User: The target is a bacterial DUF302 domain-containing protein, and the binder is a nanobody. Where do they meet?

Target: MSQTDPAYGYTTHLPGIPFAEARTRVTDALKAQGFGVLTEIDVTATLKAKLDKDFRQYVILGACNPALAFKALSAELGIGLMLPCNVCVWEEEGGSVVSIVKPSAMFQVVQSEALDEVMRDADARLQQALTQVAAR

Starting nanobody: QLQLVESGGGLVQPGGSLRLSCEASGSGFIIEAMAWYRQAPGKQRELVAWIGTIGITGYADSVKGRFTISRDNAKNTVYLQMNSLRPEDTAIYYCAALAGKDNYYDLHWGKGTPVTVSS

Backbone model:
């Protein structure tokens, strides 16, 4: 069923955890790693409003660590096309799912040592955020 | 399955030192962040320190300057050097690893190693 979680994300399943709690867990874990949520797309509400389609609870959060974003944009202005770091939370039967983009998937054509360094730093911090989400 | 085996716990006097080790083993897993948590009797488990694959680290405020986390990626082993130990550091210390298999990531726990700081 969800055995093929996306290769482009760090994904964990939270059995028994309702959507709102999973969203709070990931928001808190991201903040602990310096990532604030700058954008939010309520996919459920958007699909209902635009298409009159019912969809599971699903949110896309745009997470940003300002120091890392500054370094990345200073190295390459165009990297903004790949920012912010997207974090998804969705409801599934019996729980919730949290999926955080892998920076390597965001920056597949990295050509700068400075951008590569930012990517590795972001990767480590996002991994720890997911660790904290799963630990609870 | 992924197994995490801690070692190095024991009884030590205040001001003393201990070094904890935790080796992760299991085929098919990609081991990412590793961490130490601890749980004192009657208290919730708390994060002590974490380390990513390239050596980025974080520490709980209560242990900064006294504890050092490190890892050996070739051995999938994480270490916790605990210096200037205090009675309040008494707890069961658990190794944890964020590990992926078939793109599914989960937090895996060791069985824990007890640390007692007492005169």
């Amino acid at each position: 069923m969800s055995q093929t979680d996306p290769a482009y994300g760090y994904t964990t399943h939270l059995p028994g955890i309702p959507f709102a709690e999973a969203r709070t867990r990931v928001t808190d874990a991201l903040k602990a790693q310096g990532f604030g949520v700058l954008t939010e797309i309520d996919v459920t509400a958007t699909l209902k409003a635009k298409l009159d389609k019912d969809f599971r609870q699903y949110v896309i959060l745009g997470a940003c660590n300002p120091a890392l974003a500054f370094k990345a944009l200073s190295a390459e202005l165009g990297i903004g096309l790949m920012l912010p770091c997207n974090v998804c939370v969705w409801e599934e039967e019996g729980g919730s799912v949290v999926s955080i983009v892998k920076p390597s998937a965001m920056f597949q054509v990295v050509q700068s040592e400075a951008l590569d360094e930012v990517m590795r730093d972001a990767d480590a911090r996002l991994q720890q955020a997911l660790t904290q989400v799963a630990a609870r | 399955q992924l197994q995490l085996v801690e070692s190095g716990g024991g009884l030590v006097q205040p001001g003393g030192s201990l070094r904890l080790s935790c080796e992760a083993s299991g085929s098919g897993f990609i081991i990412e962040a590793m961490a130490w948590y601890r749980q004192a009797p009657g208290k919730q488990r708390e994060l002590v320190a974490w380390i990513g694959t390239i050596g980025i680290t974080g520490y709980a405020d209560s242990v900064k300057g006294r504890f050092t986390i490190s890892r050996d990626n070739a051995k999938n082993t994480v270490y916790l050097q605990m210096n200037s130990l205090r009675p309040e550091d008494t707890a069961i210390y658990y190794c944890a690893a964020l590990a992926g298999k078939d793109n599914y990531y989960d937090l895996h726990w060791g069985k824990g190693t007890p640390v007692t700081v007492s005169s």

Reply: The site spans the target's C-terminal helix, from about Arg120 to Ala135, the strand around Thr11 and the loop before it. Numbering is sequential along each chain, with no antibody scheme. All structures here are computed, so read every effect on binding as a prediction, not a measurement.

User: What does the nanobody substitution Y105T do?

Reply: Tyr105 in CDR3 lies against target Tyr10 and Lys102, hydrogen-bonds to that lysine, and bonds through its backbone to target Thr11 and Thr12. Threonine is predicted to impair binding. The variant cannot be placed reliably, so lost ring packing is only a possible reason.

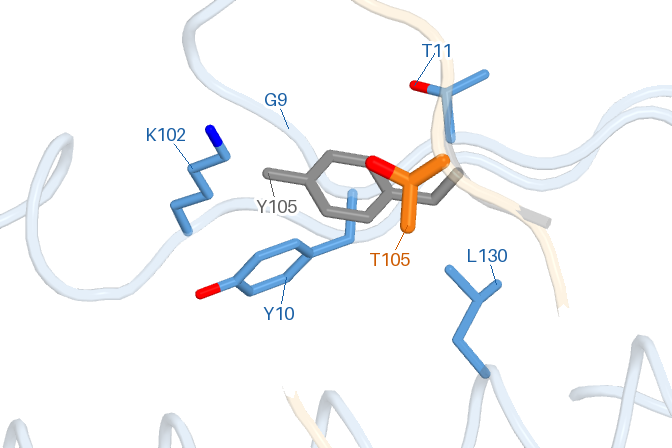
Y105T is overlaid on the earlier pose, old side chain gray and new orange, with target residues including Tyr10 and Lys102 in blue. Throughout, dashed lines are the polar contacts of just the one model drawn; only those that persist from model to model count as bonds in the text.

User: What about I56T with Y105L?

Reply: Ile56 in CDR2 touches target Ala124, while Tyr105 holds the target strand. Predicted binding is weaker. The pose is uncertain, and this step cannot separate the substitutions.

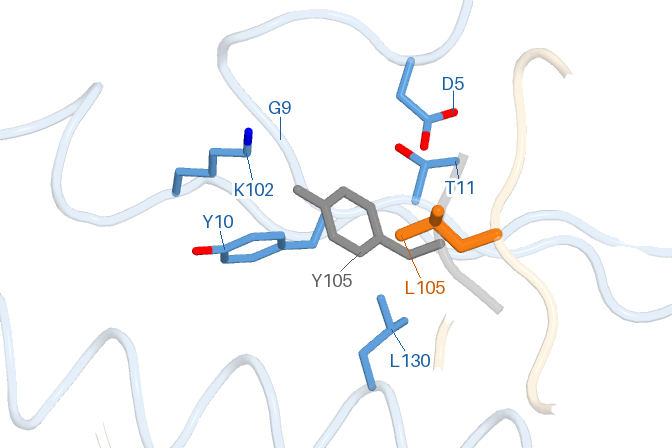
Y105L appears near target Tyr10, Thr11 and Lys102.

User: And N103L with Y104T?

Reply: In CDR3, Asn103 rests on target Asp5, Pro6 and Ala7, and Tyr104 on target His13. The pair is predicted to be harmful, with no dependable structure to explain why.

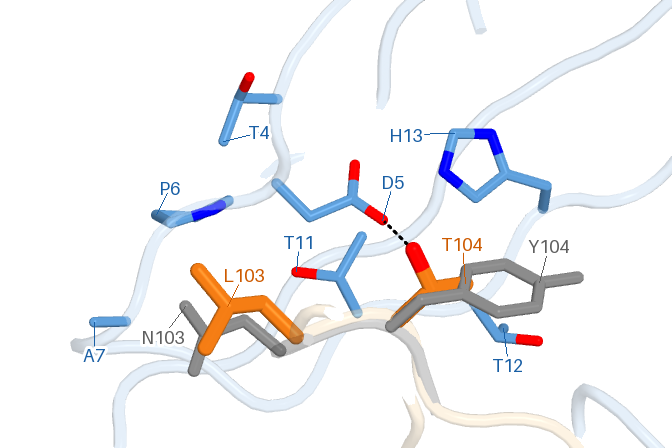
N103L and Y104T appear with target Asp5, Pro6, Ala7 and His13.

User: How does Y105L fare alone?

Reply: It replaces the ring that meets target Tyr10 and Lys102, and is predicted to impair binding. Placement is again uncertain, but hydrophobic bulk alone seems insufficient here.

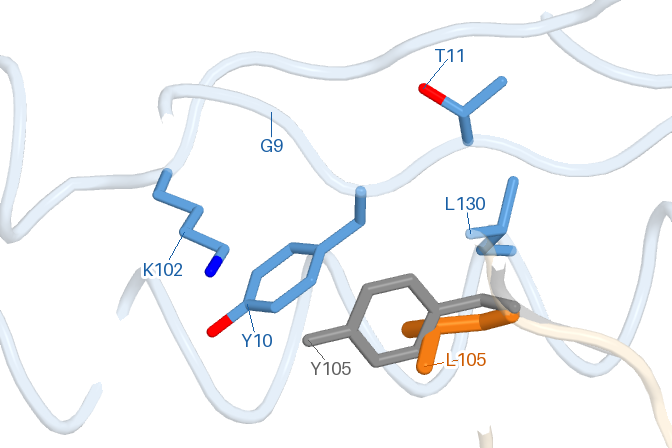
Y105L is shown with target Tyr10, Lys102 and Leu130.

User: And Y104T alone?

Reply: This removes the ring lying against target His13. The modelled interface improves greatly, making this variant the incumbent, the best design so far. Thr104 hydrogen-bonds to target Asp5, although framework Tyr37 loses its bond to target Gln132. A short hydroxyl side chain probably suits the acidic loop residue. The result also implicates N103L in the earlier pairing.

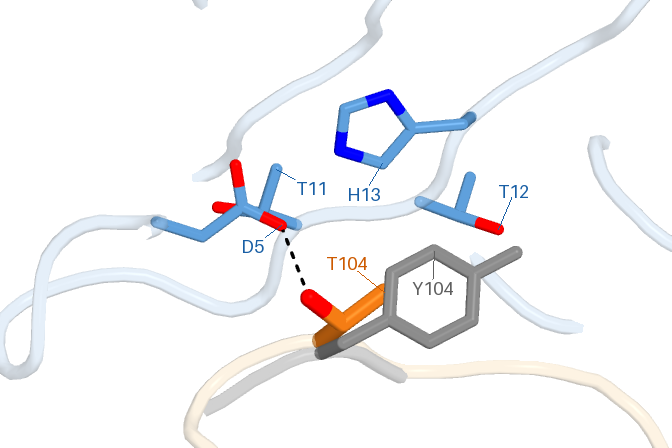
Y104T is shown with target Asp5 and His13.

User: What happens on adding N103H and Y105Q?

Reply: Binder Asn103 now hydrogen-bonds to the backbone of target Asp5, and Tyr105 still engages target Tyr10 and Lys102. Predicted binding is much weaker. His103 stays against the loop without that bond, while Gln105 keeps the strand bonds but loses target Lys102. Either loss could contribute.

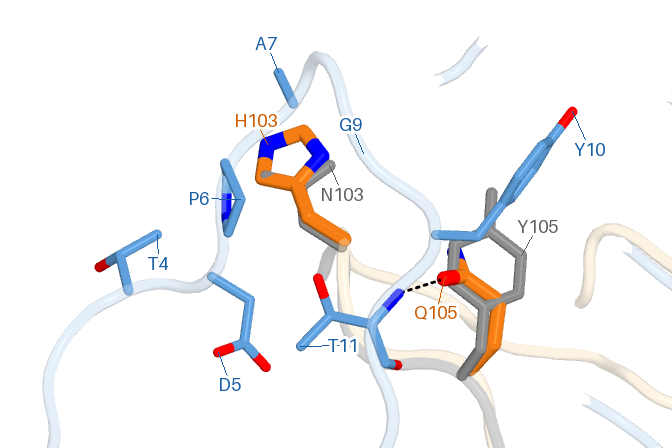
N103H and Y105Q appear with target Asp5, Pro6, Tyr10 and Thr11.

User: What about I30S with I54Y?

Reply: Ile30 in CDR1 has no lasting target contact, and Ile54 in CDR2 touches target Arg120. The pair is predicted to improve binding, and both join the incumbent. Ser30 remains unengaged and Tyr54 meets the same arginine, so the contacts do not explain the gain. A ring may cover arginine better, but neither substitution is isolated.

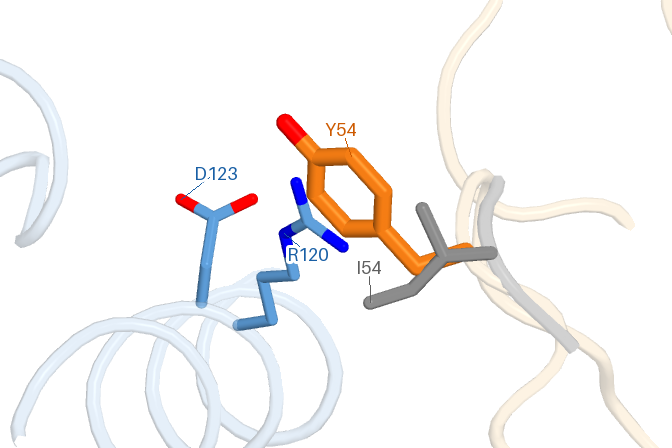
I54Y is shown beside target Arg120 and Asp123.

User: And L98I with L107G?

Reply: These CDR3 leucines lie along the target helix, Leu98 against its Gln127 and Leu130, and Leu107 against its Thr131, Ala134 and Ala135. The modelled interface deteriorates sharply. Ile98 meets target Leu130 and Thr131, while Gly107 only grazes target Ala134. Lost nonpolar coverage plausibly outweighs the contacts gained elsewhere, including framework contacts with target Gln128, though each substitution's share is unknown.

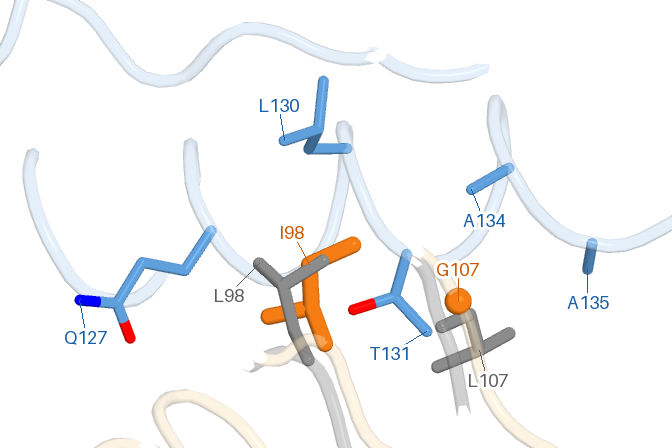
L98I and L107G appear with target Leu130, Thr131, Ala134 and Ala135.

User: What does Y105W do?

Reply: It enlarges the ring that sits against target Tyr10 and Lys102, and is predicted to be harmful. Trp105 keeps the backbone bonds and touches target Tyr10 and Thr11, but loses the lysine. Binder Glu32 also comes near the like-charged target Asp123. Tyrosine's combination of a ring and a well-placed hydroxyl appears to matter.

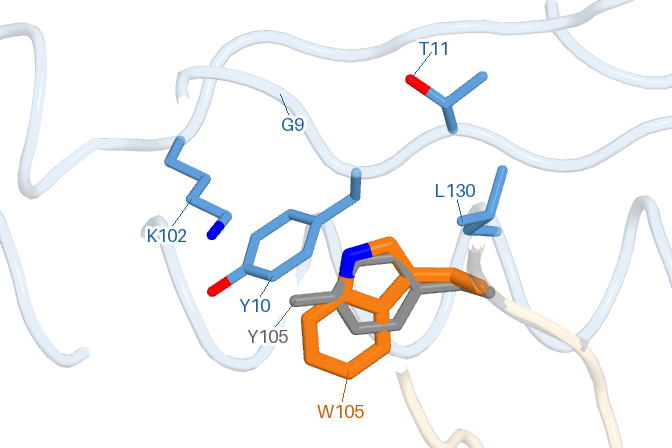
Y105W is shown with target Tyr10, Thr11 and Lys102.

User: What does G58K do?

Reply: Gly58 in CDR2 makes no consistent contact with the target. With lysine, predicted binding is stronger, and this becomes the incumbent. Lys58 reaches target Gln128. Nearby, binder Trp50 gains a hydrogen bond to target Thr131, and binder Thr53 one to target Gln127, which loses its bond to binder Ala33. The benefit may come from both the longer reach and this rearrangement along the helix.

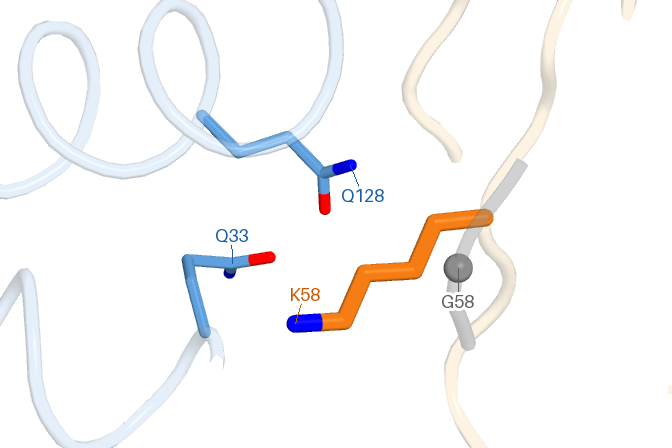
G58K appears with target Gln33 and Gln128.

User: How about W50S?

Reply: Trp50 in CDR2 spans target Ala124, Gln127, Gln128 and Thr131. Serine is predicted to impair binding. It merely brushes target Gln128, which binder Lys58 no longer touches, although binder Ala33 regains its bond. Serine is probably too small to cover this stretch of helix.

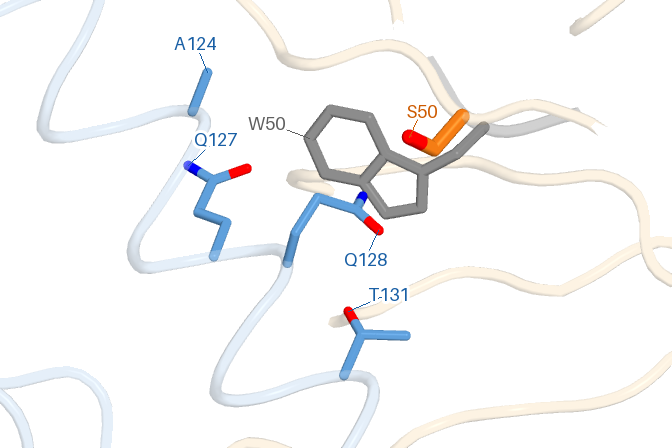
W50S is shown with target Ala124, Gln127, Gln128 and Thr131.

User: And Y54G with L107R?

Reply: In the incumbent, Tyr54 rests on target Met119, Arg120 and Asp123, and Leu107 covers target Thr131, Ala134 and Ala135. The step is predicted to be very harmful. Gly54 loses steady contact, Arg107 keeps only target Thr131, and binder Trp50 and Thr53 lose their hydrogen bonds. Thinner packing at both ends of this helical patch is a likely cause, and a charged side chain may be a poor match for alanines.

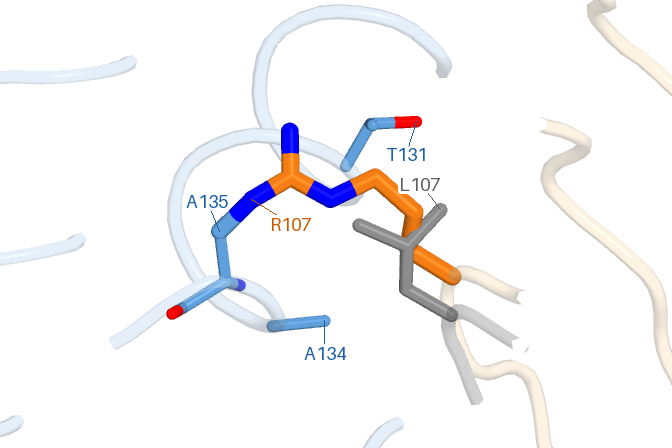
L107R appears beside target Thr131, Ala134 and Ala135.

User: What about D102G?

Reply: Asp102 in CDR3 has no steady partner on the target. The substitution is predicted to be harmless, leaving binding about the same, so the incumbent stays. Glycine finds no partner either, which likely explains the tolerance.

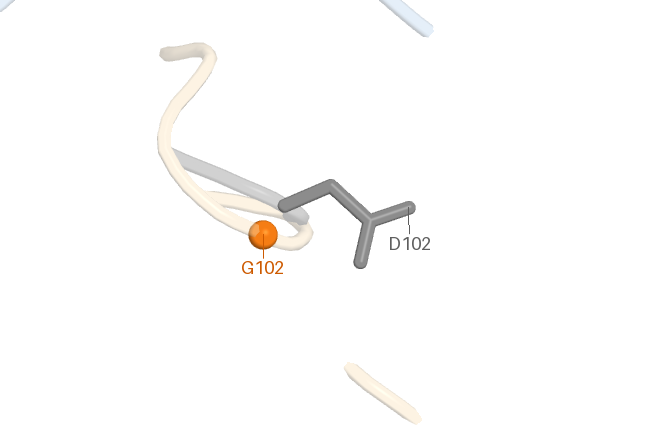
D102G is shown with no target residue close enough to draw.

User: And Y54D with Y105L?

Reply: Binder Tyr54 covers the patch around target Arg120, and Tyr105 touches target Tyr10, Lys102 and Leu130. The modelled interface deteriorates. Asp54 makes no lasting contact despite the nearby arginine, and Leu105 keeps the strand bonds but loses target Lys102. Binder Glu32 and Thr53 also lose their bonds to target Gln127. Removing either ring could contribute.

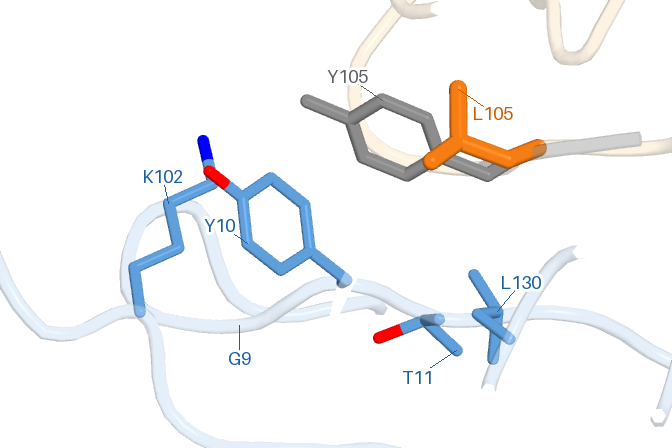
Y105L appears with target Tyr10, Thr11, Lys102 and Leu130.

User: What about W50Y with D102T?

Reply: Binder Trp50 lies across the helix and bonds to target Thr131, whereas binder Asp102 is unengaged. Predicted binding is far weaker. Tyr50 bonds to target Gln127 and touches Gln128, but gives up target Ala124 and Thr131. Thr102 just skims target Asp5. Losing the broad indole is a plausible cause, though a cost from threonine cannot be excluded.

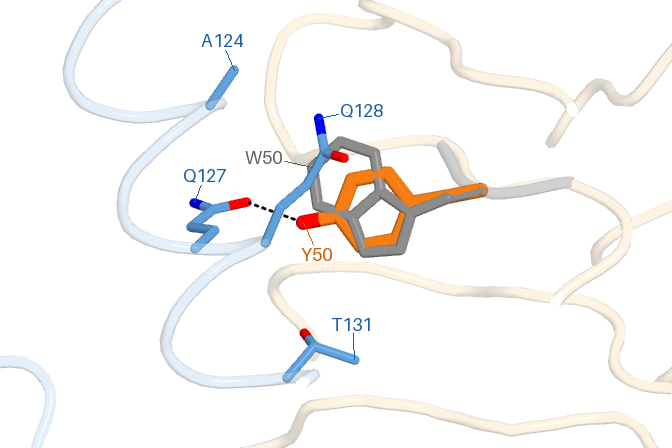
W50Y is shown with target Ala124, Gln127, Gln128 and Thr131.

User: Which design is best overall?

Reply: The incumbent carrying I30S, I54Y, G58K and Y104T, with a confidently modelled interface and predicted binding far stronger than at the start.

Its sequence is: QLQLVESGGGLVQPGGSLRLSCEASGSGFSIEAMAWYRQAPGKQRELVAWIGTYGITKYADSVKGRFTISRDNAKNTVYLQMNSLRPEDTAIYYCAALAGKDNTYDLHWGKGTPVTVSS

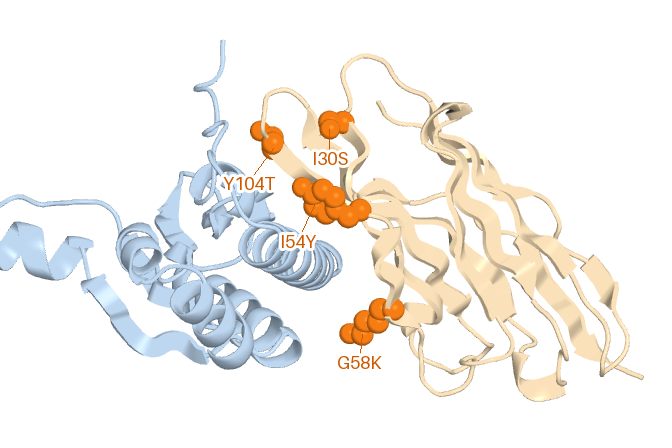
The whole complex shows the target in pale blue and the binder in pale orange, with side chains changed from the start as orange spheres.

User: What does this target want from a binder?

Reply: At the target's strand and loop, the predictions favor precise polar contacts from CDR3. Binder Tyr105 pairs its backbone with the strand while its side chain engages target Tyr10 and Lys102. Small polar residues, binder Asn103 and Thr104, hydrogen-bond to target Asp5.

Along the helix, they favor broad coverage from the binder: Trp50 in the middle, a long side chain such as Lys58 beside it, aromatic Tyr54 at one end, and nonpolar Leu98 and Leu107 toward the other. The evidence for positions 54, 98, 103 and 107 comes only from paired substitutions. Binder Glu32 and Thr53 add hydrogen bonds to target Gln127.

The predictions argue against replacing binder Tyr105, even with another aromatic such as tryptophan, against keeping tyrosine at 104, and against shrinking Trp50. They also suggest avoiding glycine or the charged residues tried at 54 and 107, whereas position 102 tolerates glycine.